# Designing a nanobody against a YgiT-type zinc finger protein

A phenylalanine on a strand offers its aromatic ring at the site studied here, on a YgiT-type zinc finger protein from a Chloroflexota bacterium. Prolines and alanines add nonpolar surface, while aspartates supply negative charge. Every structure and binding effect described below is predicted by computer, and none has been measured in a laboratory.

Target sequence: MMDVEHQPPAVCPRCRCTVRPAMVRTDIWANDHLYIVEDVPAFICDGCLEQFYDDDVTDALRRLNEDGFLSIVPCREILVPVYSLAGEVQRARSSR

Starting nanobody: EVQLVESGGGLVQAGGSLRLSCVASGITVSKGMLAWYRQPPGNERDWVATIWKKRILYADSVKGRFTVSRDNAKNTLYLQMNSLEPEDTATYYCWDYFNKIWGQGTLVTVSS

Predicted complex (target, then binder):
């Protein structure tokens, strides 16, 4: 068994593009609320933009999610409109 | 208090080499997510390289010419710049992602 700690891949397993260190943003749904988390250290794929986290980062995000983000103060809030697709699928079919 | 202090800049002819240093205090370089950026005269800051954990990645424009390393005993991040071109002329900055701190920069001028 290899003696390497669990680490993000150096090359994206999906698209084989280079994976680069970056500070990224991610969104988390918890308890019918949307939380946006910035300043997340990650490795991001140049090709498909998939984000890969070290175990330390994953653990930090998990702890915030489990606490419903009550342990930290948001740096800002934004209004996010929510739309329903109800009737829109039916409208396309019934409009003929 | 976190501080980053760059040094080693100067005037060098094209094809030459320089080694930049970023001495850190208030953080441990081996545990940080740190980068080199550069700002050419009259332009925005451009990413050069990032080191985090055991991975180092470089901008395409510097791959093969620039090398990042650390000296943990001196708590210092280095940028070894070889085969310098006039387009490498810039003020070079050290950046700490976790604390969002820039160094004051060190000027590199590459003459043709």
């Amino acid at each position: 068994m290899m003696d390497v700690e669990h680490q993000p891949p150096a090359v994206c397993p999906r698209c084989r593009c280079t994976v680069r260190p970056a500070m990224v943003r991610t969104d988390i749904w918890a308890n019918d609320h949307l939380y946006i988390v910035e300043d997340v250290p990650a490795f991001i794929c140049d090709g498909c933009l998939e984000q890969f986290y070290d175990d330390d980062v994953t653990d930090a995000l998990r702890r915030l999610n489990e606490d419903g983000f009550l342990s930290i103060v948001p740096c800002r809030e934004i209004l996010v409109p929510v739309y329903s697709l109800a009737g829109e699928v039916q409208r396309a079919r019934s409009s003929r | 208090e976190v501080q980053l202090v760059e040094s080693g800049g100067g005037l060098v002819q094209a094809g030459g080499s320089l080694r930049l240093s970023c001495v850190a205090s208030g953080i441990t370089v081996s545990k940080g997510m740190l980068a080199w950026y550069r700002q050419p005269p009259g332009n925005e800051r451009d990413w050069v390289a990032t080191i985090w954990k055991k991975r180092i990645l470089y901008a395409d424009s510097v791959k093969g010419r620039f090398t990042v390393s650390r000296d943990n005993a001196k708590n210092t991040l280095y940028l070894q710049m070889n085969s310098l071109e006039p387009e490498d002329t810039a003020t070079y900055y050290c950046w700490d992602y976790f604390n969002k701190i820039w160094g004051q920069g060190t000027l590199v001028t590459v003459s043709s």

Residues are numbered sequentially along each chain, not by an antibody scheme, and all edits are in the binder. At the start, its CDR1 residue M33 rests on target P21, A22 and P41. In CDR2, W52 and R55 meet target F43, and K53 forms salt bridges with target D54 and D56. In CDR3, Y97, F98 and K100 reach target M23, P41 and D39, respectively. Each step edits the best design so far and is compared with it.

1. Q: What do R55K and Y58K in CDR2, with Y97F in CDR3, do to the starting design? A: They are expected to reduce affinity and are dropped. Beforehand, R55 hydrogen-bonds to the target backbone at P8 and P9 and lies against A10 and F43. Y58 grazes target R20, and Y97 rests on target M23. The variant cannot be placed reliably, so its contacts cannot explain the loss.

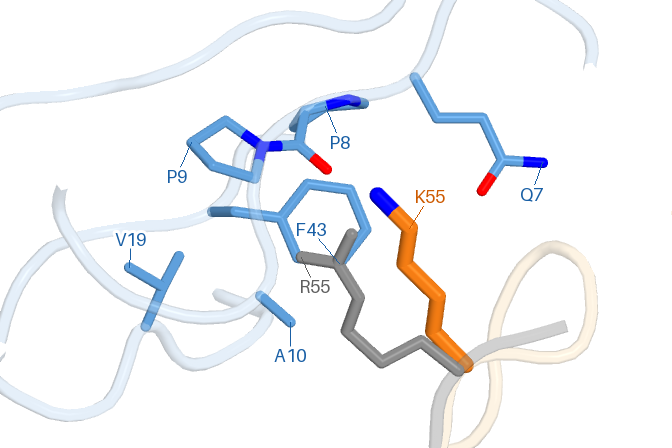
R55K laid onto the earlier pose near target P8, P9, A10 and F43, with the old side chain gray, the new one orange and target residues blue. Here and below, any dashes link polar atoms that lie close in one sampled model; the discussion ignores those that don't recur across predictions.

2. Q: How does the design fare with M33F in CDR1 and R55L in CDR2? A: The predicted effect is positive, and both edits are kept. F33 retains target P21 and P41, exchanging A22 for M23 and F43. L55 gives up the arginine's backbone hydrogen bonds but lies against target P8, A10 and F43. Elsewhere, binder D60 gains a hydrogen bond to target T18. Both new side chains plausibly suit this nonpolar surface, though their contributions cannot be separated.

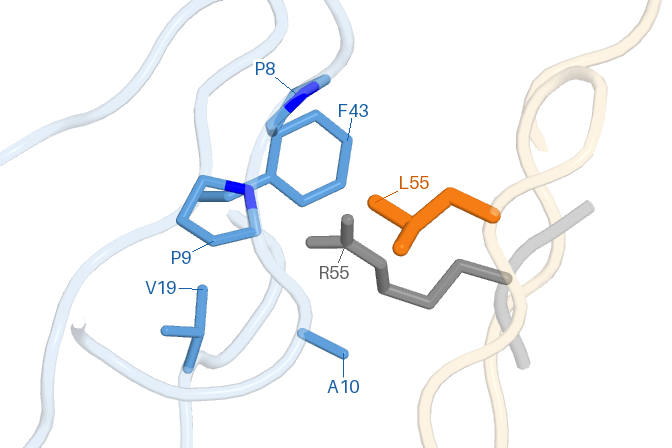
R55L beside target P8, A10 and F43.

3. Q: What follows from I56T alone, in CDR2? A: This edit is expected to enhance affinity and joins the best design so far. I56 has no lasting contact with the target, and the smaller, more polar threonine only brushes target A10. Binder L57 also loses contact with target R20. These changes do not explain the gain.

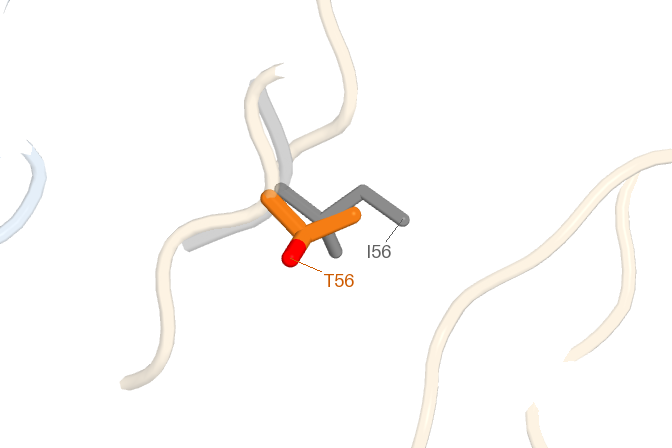
I56T, with no target residue close enough to be drawn.

4. Q: What happens when L55R is combined with Y97L and F98Y in CDR3? A: The variant is expected to be a much weaker binder and is set aside. The edits replace L55 against target P8, A10 and F43, Y97 against target P21 and M23, and F98 against target M23 and P41. No dependable pose emerges, leaving the cause unresolved.

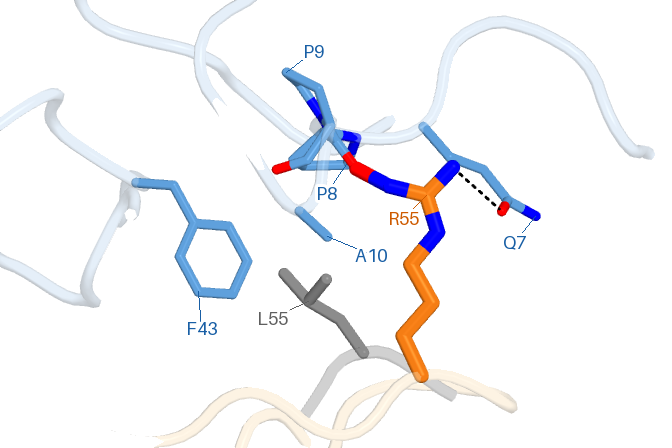
L55R near target P8, A10 and F43.

5. Q: How do L57N in CDR2 and F98Y act together? A: Their predicted effect is strongly negative, so the pair is dropped. L57 lies on target A10, P21 and F43, whereas N57 meets R20 and P21 in a shifted pose. Y98 keeps the phenylalanine's partners, target M23 and P41, without adding a hydrogen bond. Binder F33 also loses target F43, so poorer coverage of that ring may contribute.

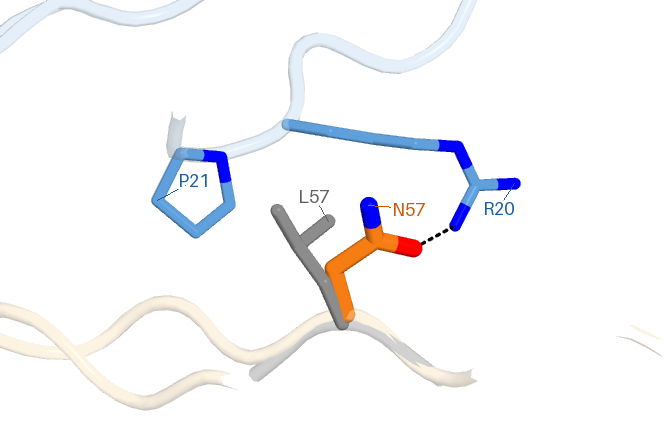
L57N near target R20 and P21, with the old binder laid onto the new pose.

6. Q: What is the effect of Y97L with K100N, both in CDR3? A: They are expected to reduce affinity sharply, and the best design so far stands. L97 adds target A22 to P21 and M23, but neutral N100 cannot keep the lysine's salt bridge to target D39. Binder Y37 and W95 gain contacts, while F33, K53 and L55 lose some. In this setting, the losses apparently outweigh the gains.

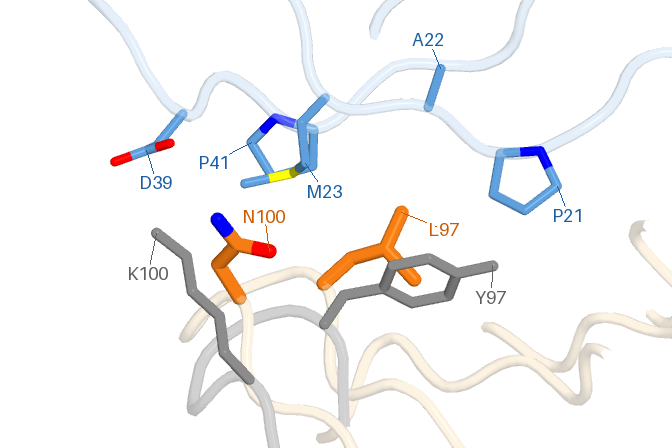
Y97L and K100N with target P21, A22, M23 and D39.

7. Q: What comes of making L57N, Y97L and F98Y at once? A: A much weaker binder is expected, and the set is discarded. The pose moves, and position 57 trades target A10, P21 and F43 for R20. L97 keeps target M23 but loses P21, while Y98 stays on target M23 and P41. As in step 5, binder F33 leaves target F43 and binder W47 leaves target R20 and P21, suggesting a similar disruption.

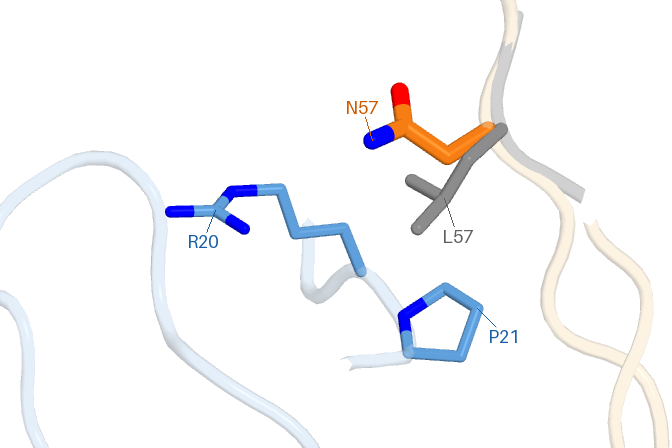
L57N beside target R20 and P21, with the old binder superimposed on the new pose.

8. Q: What does K53H in CDR2 do by itself? A: The predicted effect is negative, so lysine stays. K53 lies against target D54 and forms salt bridges with D54 and D56, while H53 only hydrogen-bonds to target D56. Histidine is shorter and mostly uncharged at neutral pH, which probably makes it a poorer partner for these acids.

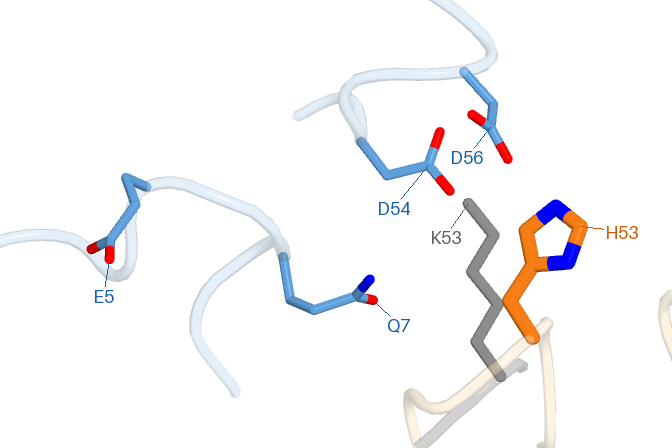
K53H beside target D54 and D56.

9. Q: How does CDR3 respond to Y97L, F98Y and K100N together? A: The combination is expected to enhance affinity and becomes the best design so far. In a shifted pose, L97 covers target P21, A22 and P41. Y98 leaves target M23, lies against P41, D54 and V57, and hydrogen-bonds to D54. N100 rests on target M23 in place of the salt bridge to D39, and framework Y37 hydrogen-bonds to the backbone of target P21. Only F98Y separates this variant from step 6, so the added hydroxyl matters here, perhaps by anchoring the new pose. Steps 4, 5 and 7 show that it is no guarantee alongside other edits.

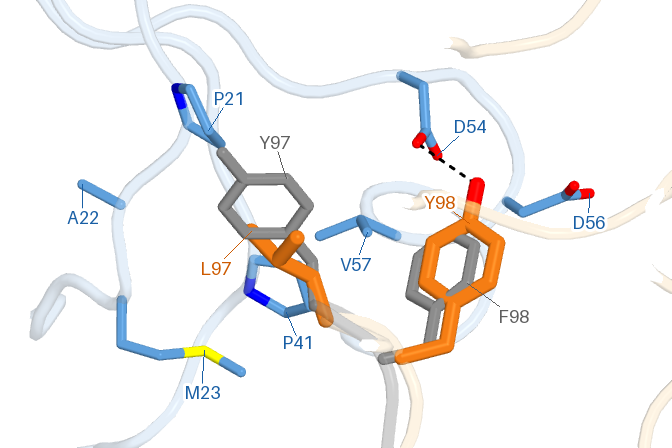
F98Y and Y97L with target P21, P41, D54 and V57, the old binder laid onto the new pose.

10. Q: What do W52I and L55Y in CDR2 bring? A: The predicted effect is strongly negative, and neither is kept. W52 spans target Q7, P8, F43 and D54 and hydrogen-bonds to D54, whereas I52 merely rests against D54. Position 55 moves from target A10 to Q7, and binder L57 loses target T18 and V19. Reduced nonpolar coverage is a plausible cause, though neither edit is isolated.

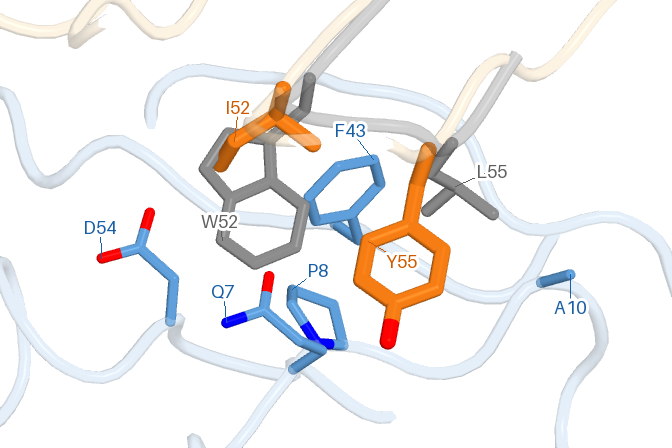
W52I and L55Y among target Q7, P8, A10, F43 and D54.

11. Q: Where does G32S in CDR1, paired with W52L, lead? A: The result is expected to be a far weaker binder and is dropped. G32 has no persistent target partner, while W52 reaches from target Q7 and P8 to F43 and D54. Serine could restrict a loop shape that glycine allows, and leucine is smaller than tryptophan, but without a trustworthy pose both explanations are conjecture.

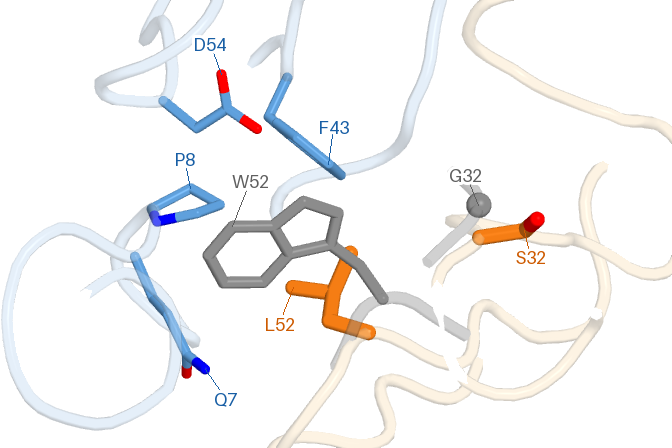
W52L and G32S with target Q7, P8, F43 and D54.

12. Q: What happens with T50E in CDR2 and L97M in CDR3? A: They are expected to reduce affinity greatly and are not carried forward. T50 sits just within reach of target P21 and F43, and L97 covers target P21, A22 and P41. Glutamate might bring an unpaired charge to this nonpolar patch, or methionine might fit less well. The variant's placement is too uncertain to tell.

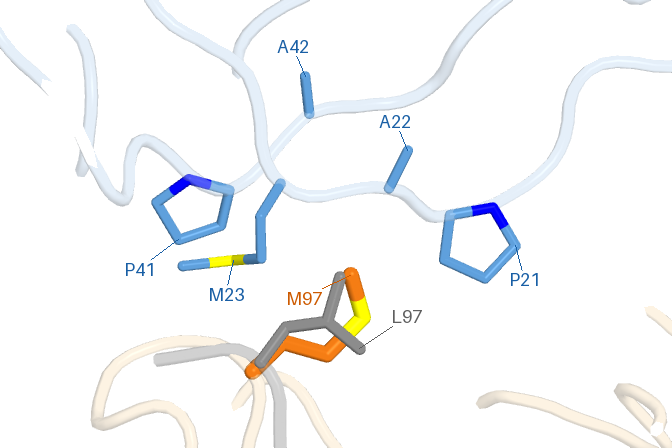
L97M near target P21, A22 and P41.

13. Q: How does W52L fare alongside L57N? A: Predicted affinity is essentially unchanged, so the best design so far remains. L52 keeps target P8, F43 and D54 but loses Q7 and the hydrogen bond to D54. Where L57 lies on target A10, T18, V19 and F43, N57 hydrogen-bonds to the backbone of A10 and V19. These bonds may offset the lost packing. Unlike in steps 5 and 7, the amide finds backbone partners here.

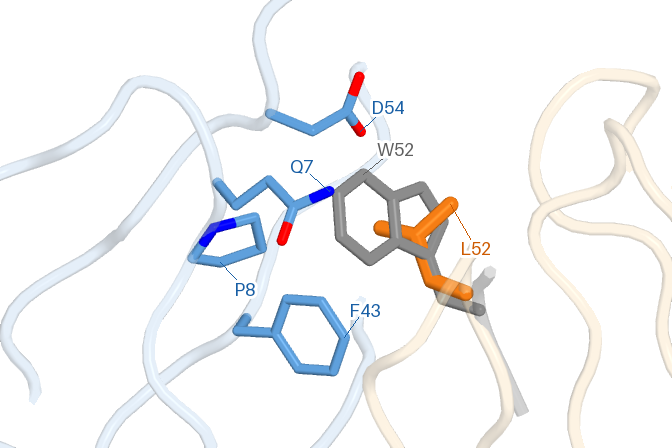
W52L beside target Q7, P8, F43 and D54.

14. Q: What if F33M and L97Y restore the starting residues at those positions? A: A large negative effect is predicted, and the edits are discarded. F33 and L97 share target P21 and P41, with F33 also reaching target A42 and F43. The variant has no reliable pose. Residues that fit the starting arrangement may not fit the one adopted in step 9.

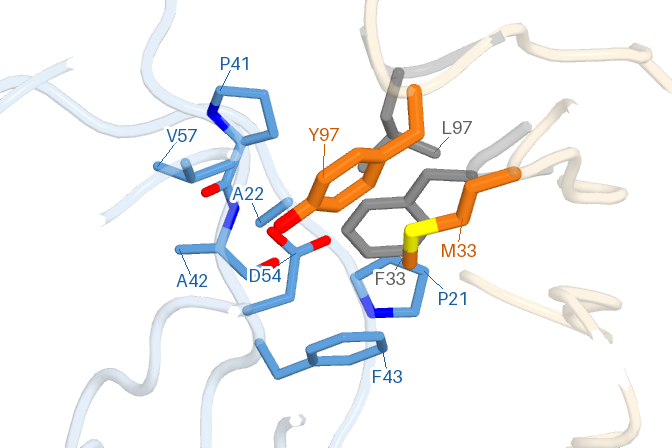
L97Y and F33M with target P21, A22, P41 and F43.

15. Q: What does L97G do on its own? A: It is expected to reduce affinity sharply, so leucine stays. Glycine removes the side chain that covers target P21, A22 and P41, and it can make a loop more flexible. Although the new contacts cannot be modelled with confidence, this single edit suggests that the interface needs nonpolar bulk here.

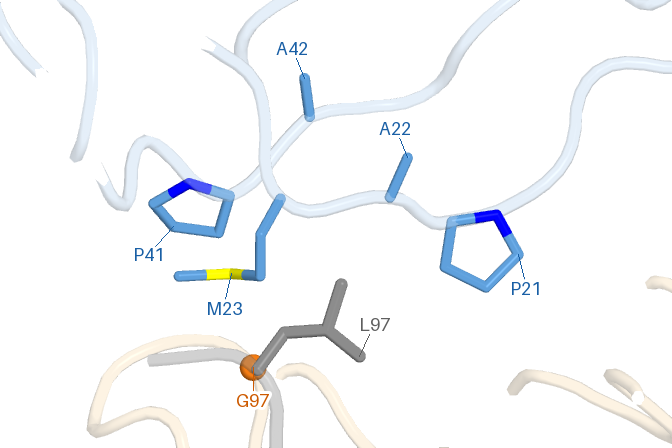
L97G near target P21, A22 and P41.

16. Q: How does CDR2 respond to L55Y, L57N and Y58F? A: This variant is expected to be a weaker binder and is set aside. Y55 adds target P8 and F43 to A10, and N57 again trades packing for backbone bonds to target A10 and V19. F58 loses a faint touch on target T18. Framework K63 loses its hydrogen bond to target T18, but that also happens in step 13, so the contacts do not clearly explain the decline.

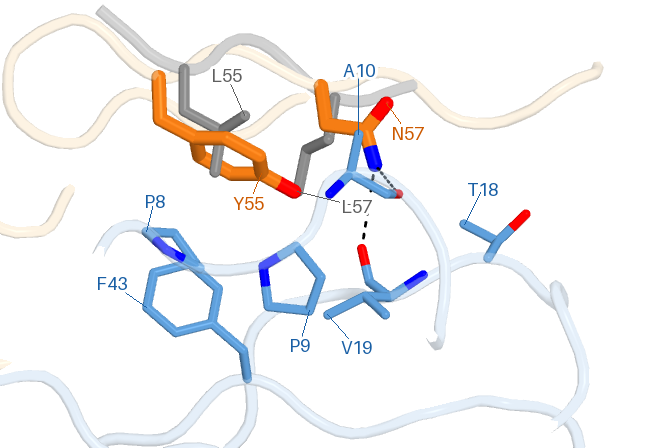
L57N and L55Y among target P8, A10, V19 and F43.

17. Q: What results from F33T, L57W and L97Y? A: The predicted effect is strongly negative, and the edits are dropped. F33, L57 and L97 together cover much of the target's nonpolar surface, including A10, V19, P21, P41 and F43. Threonine may leave a gap while the larger rings crowd their neighbors, but no credible pose is available to check this.

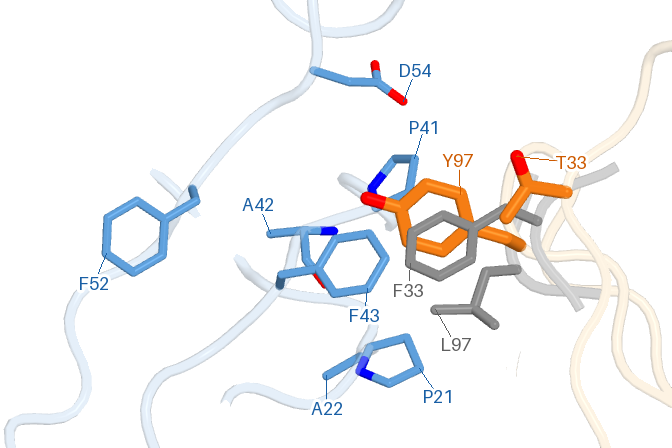
L97Y and F33T near target P21, P41, A42 and F43.

The best design overall comes from step 9 and carries M33F, R55L, I56T, Y97L, F98Y and K100N. It is expected to be a much stronger binder than the start, and its interface is predicted with moderate confidence.

Final nanobody: EVQLVESGGGLVQAGGSLRLSCVASGITVSKGFLAWYRQPPGNERDWVATIWKKLTLYADSVKGRFTVSRDNAKNTLYLQMNSLEPEDTATYYCWDLYNNIWGQGTLVTVSS

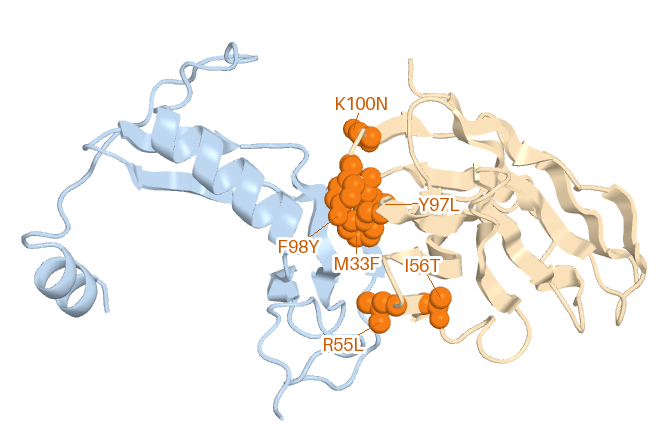
The whole final complex, with the target pale blue, the binder pale orange and side chains that differ from the start as orange spheres.

The predictions favor a binder that covers the target's strand residues P21, A22, P41 and F43 with nonpolar side chains, here an aromatic ring at binder position 33 and leucine at 97. Leucines at 55 and 57 extend that coverage to target A10. Binder W52 and Y98 combine packing with hydrogen bonds to target D54, although Y98 is favored only together with L97 and N100. Threonine is preferred to isoleucine at 56, for no evident reason. Framework Y37, W47 and K63 add contacts along the target's stretch from T18 to P21.

The predictions argue most directly against stripping the side chain from binder position 97 and, in the earlier pose, against trading lysine for histidine at 53. Combinations that replace F33, put glutamate at 50 or serine at 32, or place tyrosine at 55 also fare poorly, though no single edit can be blamed. Leucine at 52 with asparagine at 57 is tolerated without gain, suggesting that this target accepts a polar replacement for a packing residue more readily when it has hydrogen-bond partners within reach.